Biochemist: This site on a response regulator transcription factor from Vibrio poses a mixed chemical problem. A strand offers backbone groups that need hydrogen bonds, while the helices around it carry greasy side chains among charged ones. How does a binder satisfy both?

The target sequence is: MDEIAVVLIGYDYINDQLYNHLLSAMTLNLNLVIYNVPLDLCTEEIAPWVCLKGILYEDAPVEHLIRCVESVANGNLWLPRELMASMLNQLKPYALSSQHGLEELTKREKQILDRLVCGRSNLQIANELFVAESTVKTHIYKLYKKINVNCRREAIRFVRQHGDVEVQL

The starting minibinder, 74 residues long, is: MDEFEPVESASGDEELSEILRLIFERISDKPNPIIAMLRDKGYQIYKKEGASAERAEELAEFARELYELKKEAQ

Structure prediction before any mutation:
Amino acid sequence: MDEIAVVLIGYDYINDQLYNHLLSAMTLNLNLVIYNVPLDLCTEEIAPWVCLKGILYEDAPVEHLIRCVESVANGNLWLPRELMASMLNQLKPYALSSQHGLEELTKREKQILDRLVCGRSNLQIANELFVAESTVKTHIYKLYKKINVNCRREAIRFVRQHGDVEVQL
Amino acid sequence: MDEFEPVESASGDEELSEILRLIFERISDKPNPIIAMLRDKGYQIYKKEGASAERAEELAEFARELYELKKEAQ
């Protein structure tokens, strides 16, 4: 017996500021459905919403809303095929890049990378991790090679690009 | 027995309540559904009797946060 949690959100509720909050729905295992979607909305505007289980356009009758919830509650998706294709195409680079360097980092390298992003100096990192500064430099060199960057600024940019999707999940 | 009960709402909307009732009638054979519905004027959360109060509170917190963010954006 599993609890079924479905959240129906009217499209007029949505704006850019709320989009990032909706991503938390993945961590709560919520079944997210957006309804009253404008008929002229481009799929590119919705495709980043990878947490969606369903959408209903503004002309959908109530019967379709009810069927959508039933289908989503059974573990199905209620999405137009064109939208699913757009979502898949936007996810493809991340799926192919799942082999990029973040998954190859050792636990120690991840600890160092996290502190780099927070602005810690090599000496501060060494003190916090109880190692010599030269050891920190060696680890930084290795982690830079693994994520294919050449300097601290590139490493921070790399984490911001990938951490917004993968690291926080 | 009455199997569907409100969990929480803000700025209640009778149209939302009727839609939720119809949804619960359609999925009444499913175990322990919890449904939240959010639109511009507020939100409502309903659960089947016996559904986890802890799970329903998670949905309520999610809905409250979205509602407050929507109000601040206006």

Structural biologist: The structures here are predicted, and every binding outcome is computed from their interfaces rather than measured. At the start, the binder's second strand pairs with the target strand from Ile4 to Gly10. Its first helix lies against target Ile66 and Glu70, and its second runs from target Leu30 past His21 to Tyr13. Each variant is compared with the parent sequence, meaning the best design so far.

Biochemist: What does Lys30Asn/Leu66Trp/Tyr67Trp do to the binder?

Structural biologist: Predicted affinity falls sharply. In the parent, loop residue Lys30 hydrogen-bonds to target Asn74, while Leu66 and Tyr67 in the second helix meet target His21 and Tyr13. The variant cannot be placed reliably, so its contacts are unknown. Two adjacent tryptophans may crowd that helix face, but no substitution is isolated.

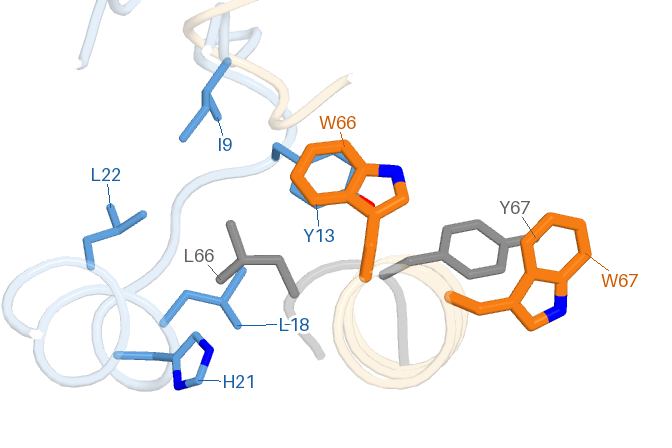
Leu66Trp and Tyr67Trp are overlaid on the parent pose near target Tyr13 and His21, with old side chains gray, new ones orange and target residues blue. Throughout, dashed lines are the polar contacts of just the one model drawn; a bond that most other predictions lack is treated as absent in the text.

Biochemist: And Ile23Phe/Met37Ile/Asp40His?

Structural biologist: That variant is predicted to bind more weakly, and its position on the target is uncertain. Binder Ile23, in the first helix, normally rests against target Ile66 and Val69, and strand residue Met37 against target Leu8 and Tyr35. Replacing loop residue Asp40 removes a negative charge near target Asp12, but any relief may be outweighed by reshaping those hydrophobic contacts.

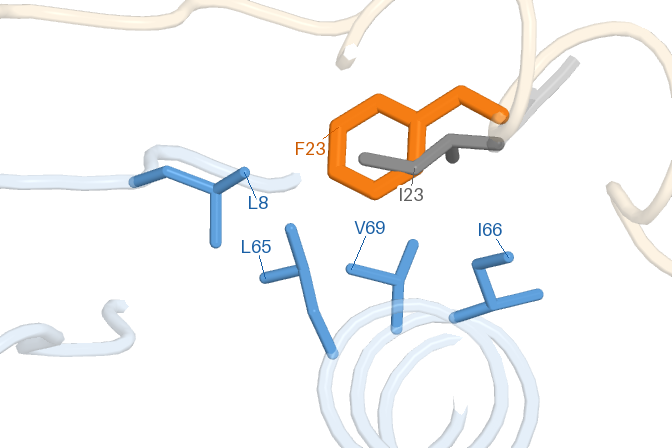
Ile23Phe is shown with target Leu8, Leu65, Ile66 and Val69.

Biochemist: What about Ile23Leu alone?

Structural biologist: Predicted affinity is much lower, and no dependable complex emerges. Leucine is as large and about as greasy as isoleucine, but branches one carbon farther out. I infer that shape matters beside target Ile66 and Val69, which also fits the phenylalanine variant.

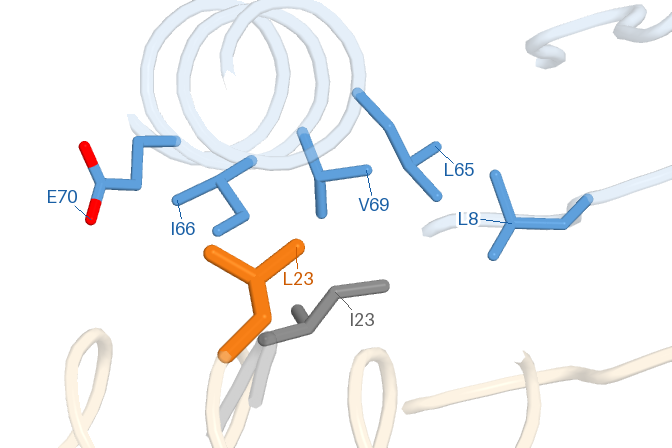
Ile23Leu appears beside target Leu65, Ile66, Val69 and Glu70.

Biochemist: How does Arg26His/Pro31Arg/Leu38Glu fare?

Structural biologist: It is computed to be unfavorable, with no trustworthy placement. The parent's Arg26, in the first helix, forms a salt bridge with target Glu70, and its loop residue Pro31 touches target Met1. Strand residue Leu38 lies against target Ile9 and Tyr13. Histidine is a short, mostly neutral stand-in for arginine, and glutamate brings charge to a nonpolar contact, so either could contribute.

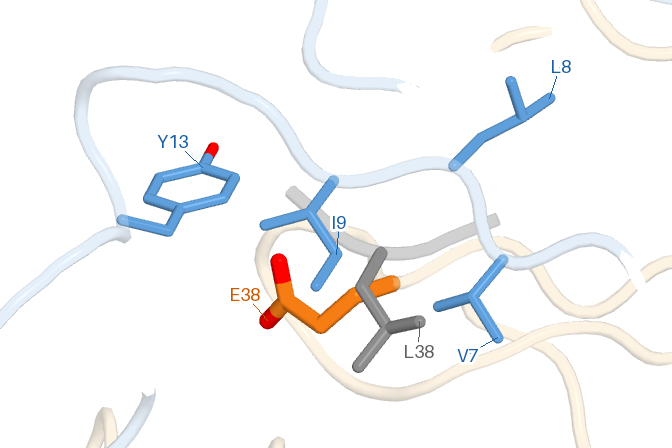
Leu38Glu is drawn with target Val7, Leu8, Ile9 and Tyr13.

Biochemist: What happens with Ile34Asn/Leu38Lys?

Structural biologist: The variant is predicted to bind far more weakly. Both binder positions pair with the target's backbone in the parent, Ile34 with Ile4 and Val6, and Leu38 with Leu8 and Gly10. The new arrangement is unresolved. Asparagine generally suits strands poorly, and position 38 may resist charge of either sign, though neither charge is tested alone.

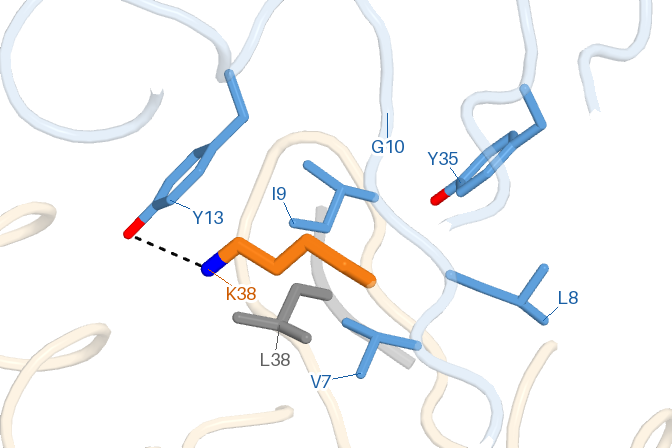
Leu38Lys is shown near target Ile9, Gly10, Tyr13 and Tyr35.

Biochemist: And Ser52Glu/Glu65Asp/Ala73Gln?

Structural biologist: Predicted affinity falls steeply, so the starting design remains the parent sequence. Its loop residue Ser52 hydrogen-bonds through the backbone to target Glu3, whereas Glu65 and Ala73 in its second helix only graze the target. A glutamate beside target Glu3 could be repelled, but without a credible model of this complex that is conjecture.

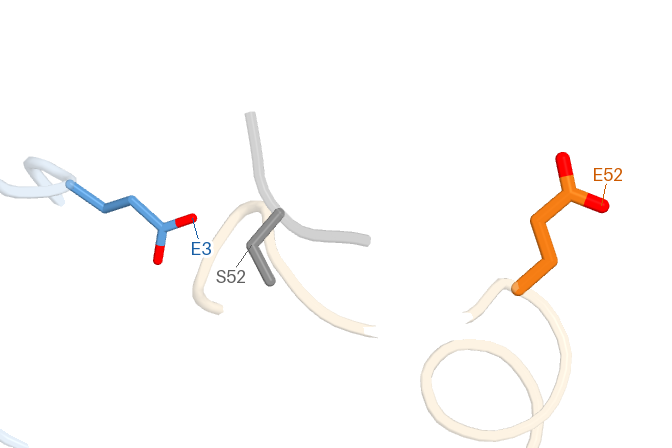
Ser52Glu is overlaid on the parent pose beside target Glu3.

Biochemist: What comes of Ile34Val/Ala53Glu?

Structural biologist: Predicted affinity rises, and both substitutions are carried forward. Val34 keeps the backbone pairing with target Ile4 and Val6, as befits another branched, strand-favoring residue. Position 53, in the second helix, has no lasting target contact before or after. Elsewhere, binder Asp40 gains a backbone hydrogen bond to target Asp12 and binder Leu66 reaches target Ile9, while some packing on target Val7 and Leu28 is lost. Neither substitution can take sole credit.

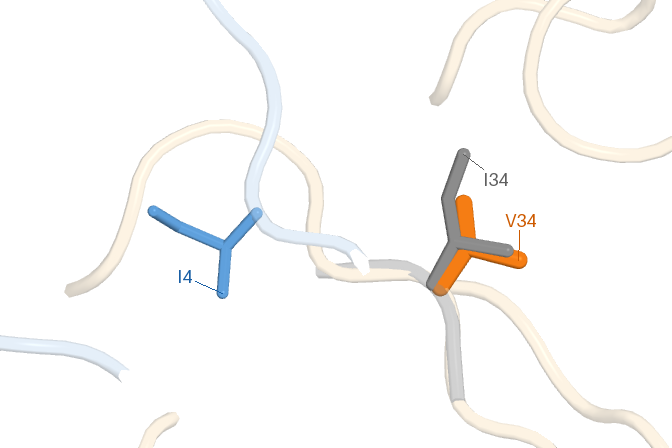
Ile34Val is shown next to target Ile4.

Biochemist: What does Lys41Asp do on that background?

Structural biologist: It is computed to be unfavorable. Neither residue at this loop position holds on to the target. Neighboring Asp40 loses its backbone hydrogen bond to target Asp12, although binder Phe62 regains target Leu28. Extra negative charge near an acidic pair might unsettle the loop, but direct contacts do not explain the result.

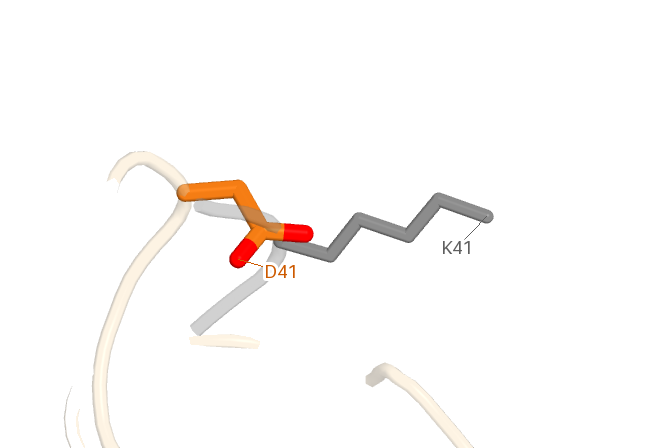
Lys41Asp is shown with no target residue close enough to draw.

Biochemist: And Arg39Glu?

Structural biologist: Predicted affinity is lower. Arg39, in the binder's second strand, makes a backbone hydrogen bond to target Tyr13, whereas Glu39 merely brushes target Tyr13 and Tyr35. The bond from binder Asp40 to target Asp12 also disappears. Since both bonds use the binder's backbone, I suspect a local shift in this parent more than a need for arginine.

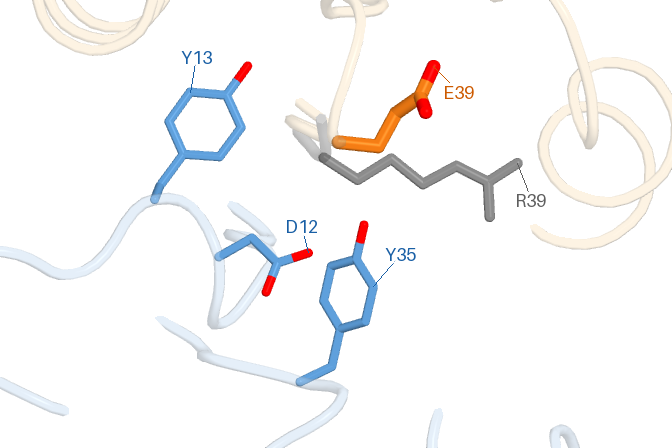
Arg39Glu appears with target Asp12, Tyr13 and Tyr35.

Biochemist: How about Phe62Met?

Structural biologist: This variant is predicted to bind more weakly. From the second helix, Phe62 spans a hydrophobic patch of target Val7, Leu22, Ala25, Leu30 and Leu32. Methionine keeps only Val7 and Leu22, and binder Leu59 and Leu66 lose their contacts with the target strand. A slim, flexible chain apparently cannot cover what the broad ring does.

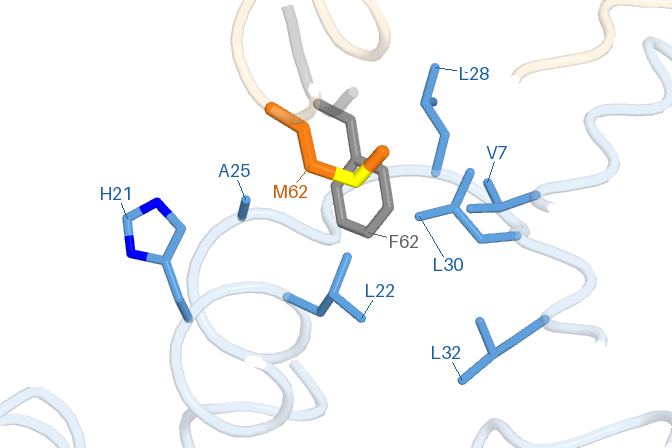
Phe62Met is drawn among target Val7, Leu22, Ala25, Leu30 and Leu32.

Biochemist: What is the result of Lys70Tyr?

Structural biologist: Predicted affinity is much higher, and this becomes the parent sequence. Lys70, late in the second helix, touches target Tyr13 and makes both a salt bridge with target Asp12 and a hydrogen bond to its backbone. Tyrosine gives up those polar bonds and settles against target Asp12, Tyr13 and Leu18. Binder Leu66 also gains target Tyr13, and binder Phe62 adds target Leu28 and a backbone hydrogen bond to target His21, although binder Asp40 and Ser52 lose backbone bonds. The ring probably buries enough nonpolar surface to outweigh a salt bridge that competes with water.

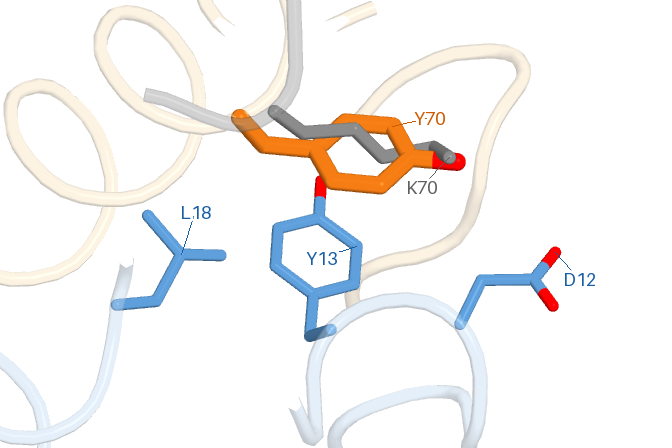
Lys70Tyr is shown against target Asp12, Tyr13 and Leu18.

Biochemist: And Pro31Ile/Ile35Met?

Structural biologist: The pair is computed to be strongly unfavorable, and no reliable bound arrangement appears. In the parent, loop residue Pro31 only skims target Ile4 and Asn74, as strand residue Ile35 does target Val6, Leu8 and Val69. Such light contacts do not explain the loss. Proline's rigidity and isoleucine's strand preference may help hold the binder in shape.

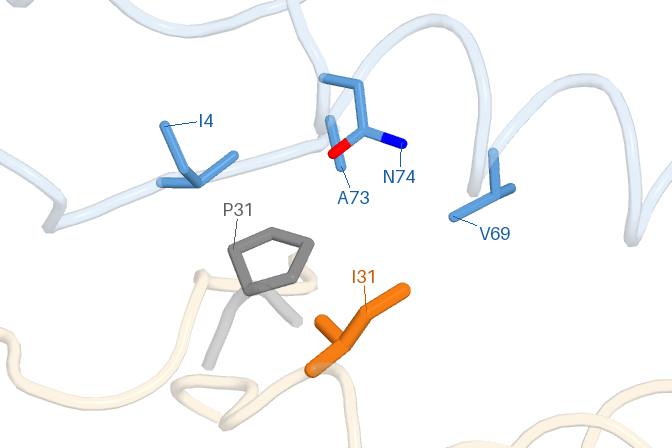
Pro31Ile is overlaid on the parent pose near target Ile4, Val69, Ala73 and Asn74.

Biochemist: What about Pro33Val/Arg39Glu/Leu59Val?

Structural biologist: It is predicted to bind more tightly, and all three substitutions are kept. Strand residue Val33 touches target Ile4 as proline does, but neighboring Asn32 now hydrogen-bonds to the backbones of target Asp2 and Ile4, and binder Ala36 regains target Val7. Glu39 keeps the backbone bond to target Tyr13 this time. In the second helix, Val59 only grazes target Val7 and Leu30, where leucine sits snugly. Removing proline may let the strand pairing extend, but that is not isolated, and Arg39Glu alone is unfavorable in the earlier parent.

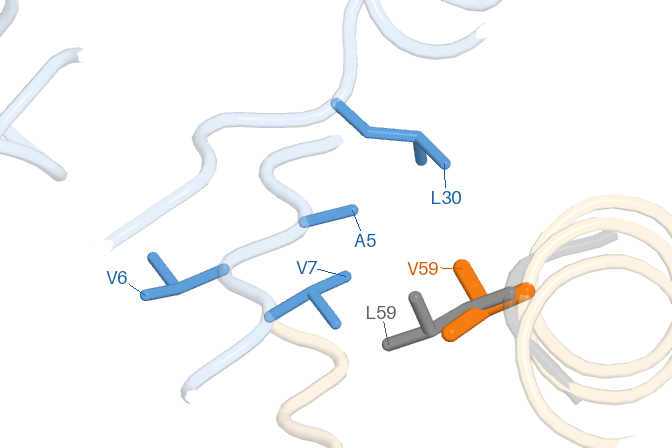
Leu59Val appears beside target Ala5, Val6, Val7 and Leu30.

Biochemist: How does Glu65Gln/Leu66Asn compare?

Structural biologist: Predicted affinity falls. Gln65 loses the contact that glutamate makes with target His21. Leu66 touches target Tyr13, Leu18, His21 and Leu22, whereas Asn66 lets go of both leucines while adding a backbone hydrogen bond to Tyr13. Binder Leu38 and Glu39 also lose bonds to target Tyr35 and Tyr13. A small amide probably covers this greasy surface poorly, though the two substitutions are not separated.

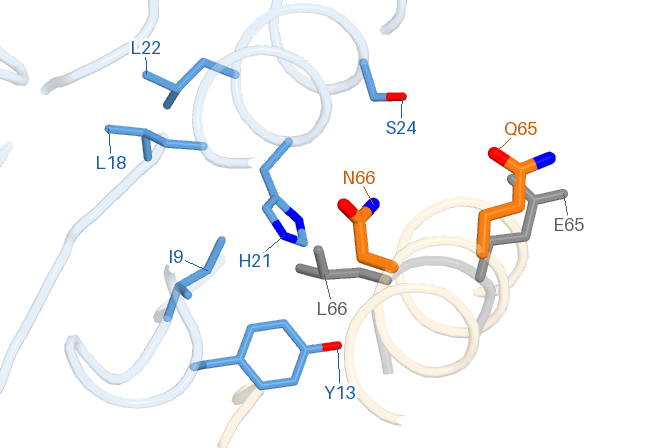
Leu66Asn and Glu65Gln are shown with target Tyr13, Leu18, His21 and Leu22.

Biochemist: And Leu22Ile/Ala36Ile?

Structural biologist: Predicted affinity is far lower. Binder position 22, in the first helix, still touches target Ile66. Position 36 still pairs with target Val6 and Leu8 and rests on target Val7. Hydrogen bonds from binder Asn32 to target Asp2 and from binder Ser52 to target Glu3 are lost, but the contacts hardly explain so large a drop. Extra bulk in the strand or a poorer helix former might strain the fit.

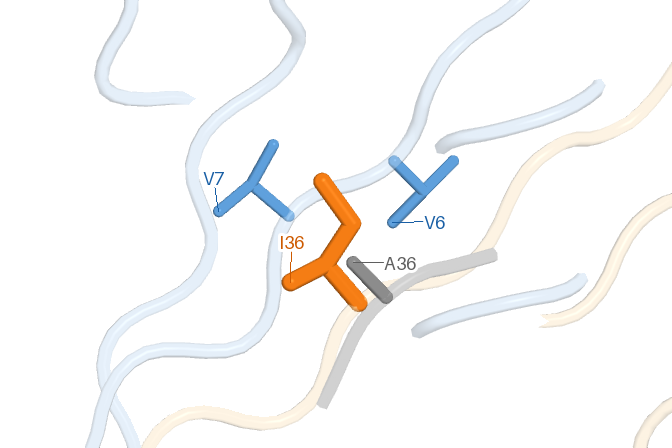
Ala36Ile is drawn beside target Val6 and Val7.

Biochemist: Which design comes out best overall?

Structural biologist: The one carrying Pro33Val/Ile34Val/Arg39Glu/Ala53Glu/Leu59Val/Lys70Tyr. Its predicted affinity is much higher than that of the starting design, and its interface is modelled with confidence.

Its sequence is: MDEFEPVESASGDEELSEILRLIFERISDKPNVVIAMLEDKGYQIYKKEGASEERAEEVAEFARELYELYKEAQ

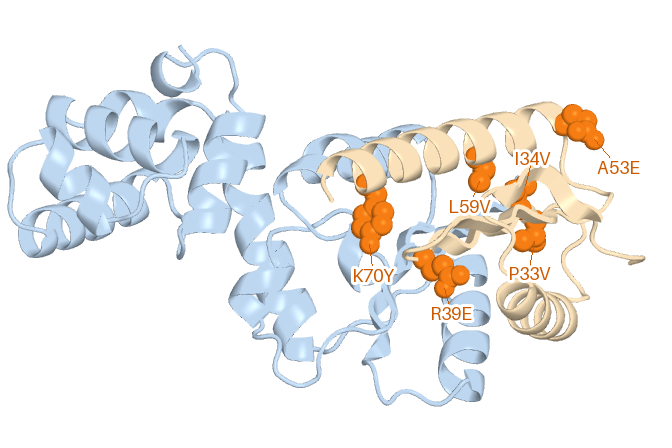
The final complex shows the target in pale blue and the binder in pale orange, with side chains that differ from the start as orange spheres.

Biochemist: So what does this target want from a binder?

Structural biologist: The predictions favor a paired strand flanked by two well-fitted helices. Binder positions 32, 34, 36 and 38 supply the backbone pairing, with valines at 33 and 34, a small alanine at 36, and nonpolar Met37 and Leu38. In the first helix, they favor isoleucine at 23 against target Ile66 and Val69, alongside Leu22 and an Arg26 that reaches target Glu63 and Glu70. In the second, they favor a broad aromatic ring at 62, leucine at 66 and, as the clearest single gain, tyrosine at 70 against target Tyr13 and Leu18.

They disfavor leucine at 23, methionine at 62 and aspartate at 41, while the effect of glutamate at 39 may depend on its background. With less certainty, because the substitutions come in groups, they also argue against charge at 38, an acid at 52, more bulk at 36, a polar or oversized residue at 66, and replacing Pro31 and Ile35 together.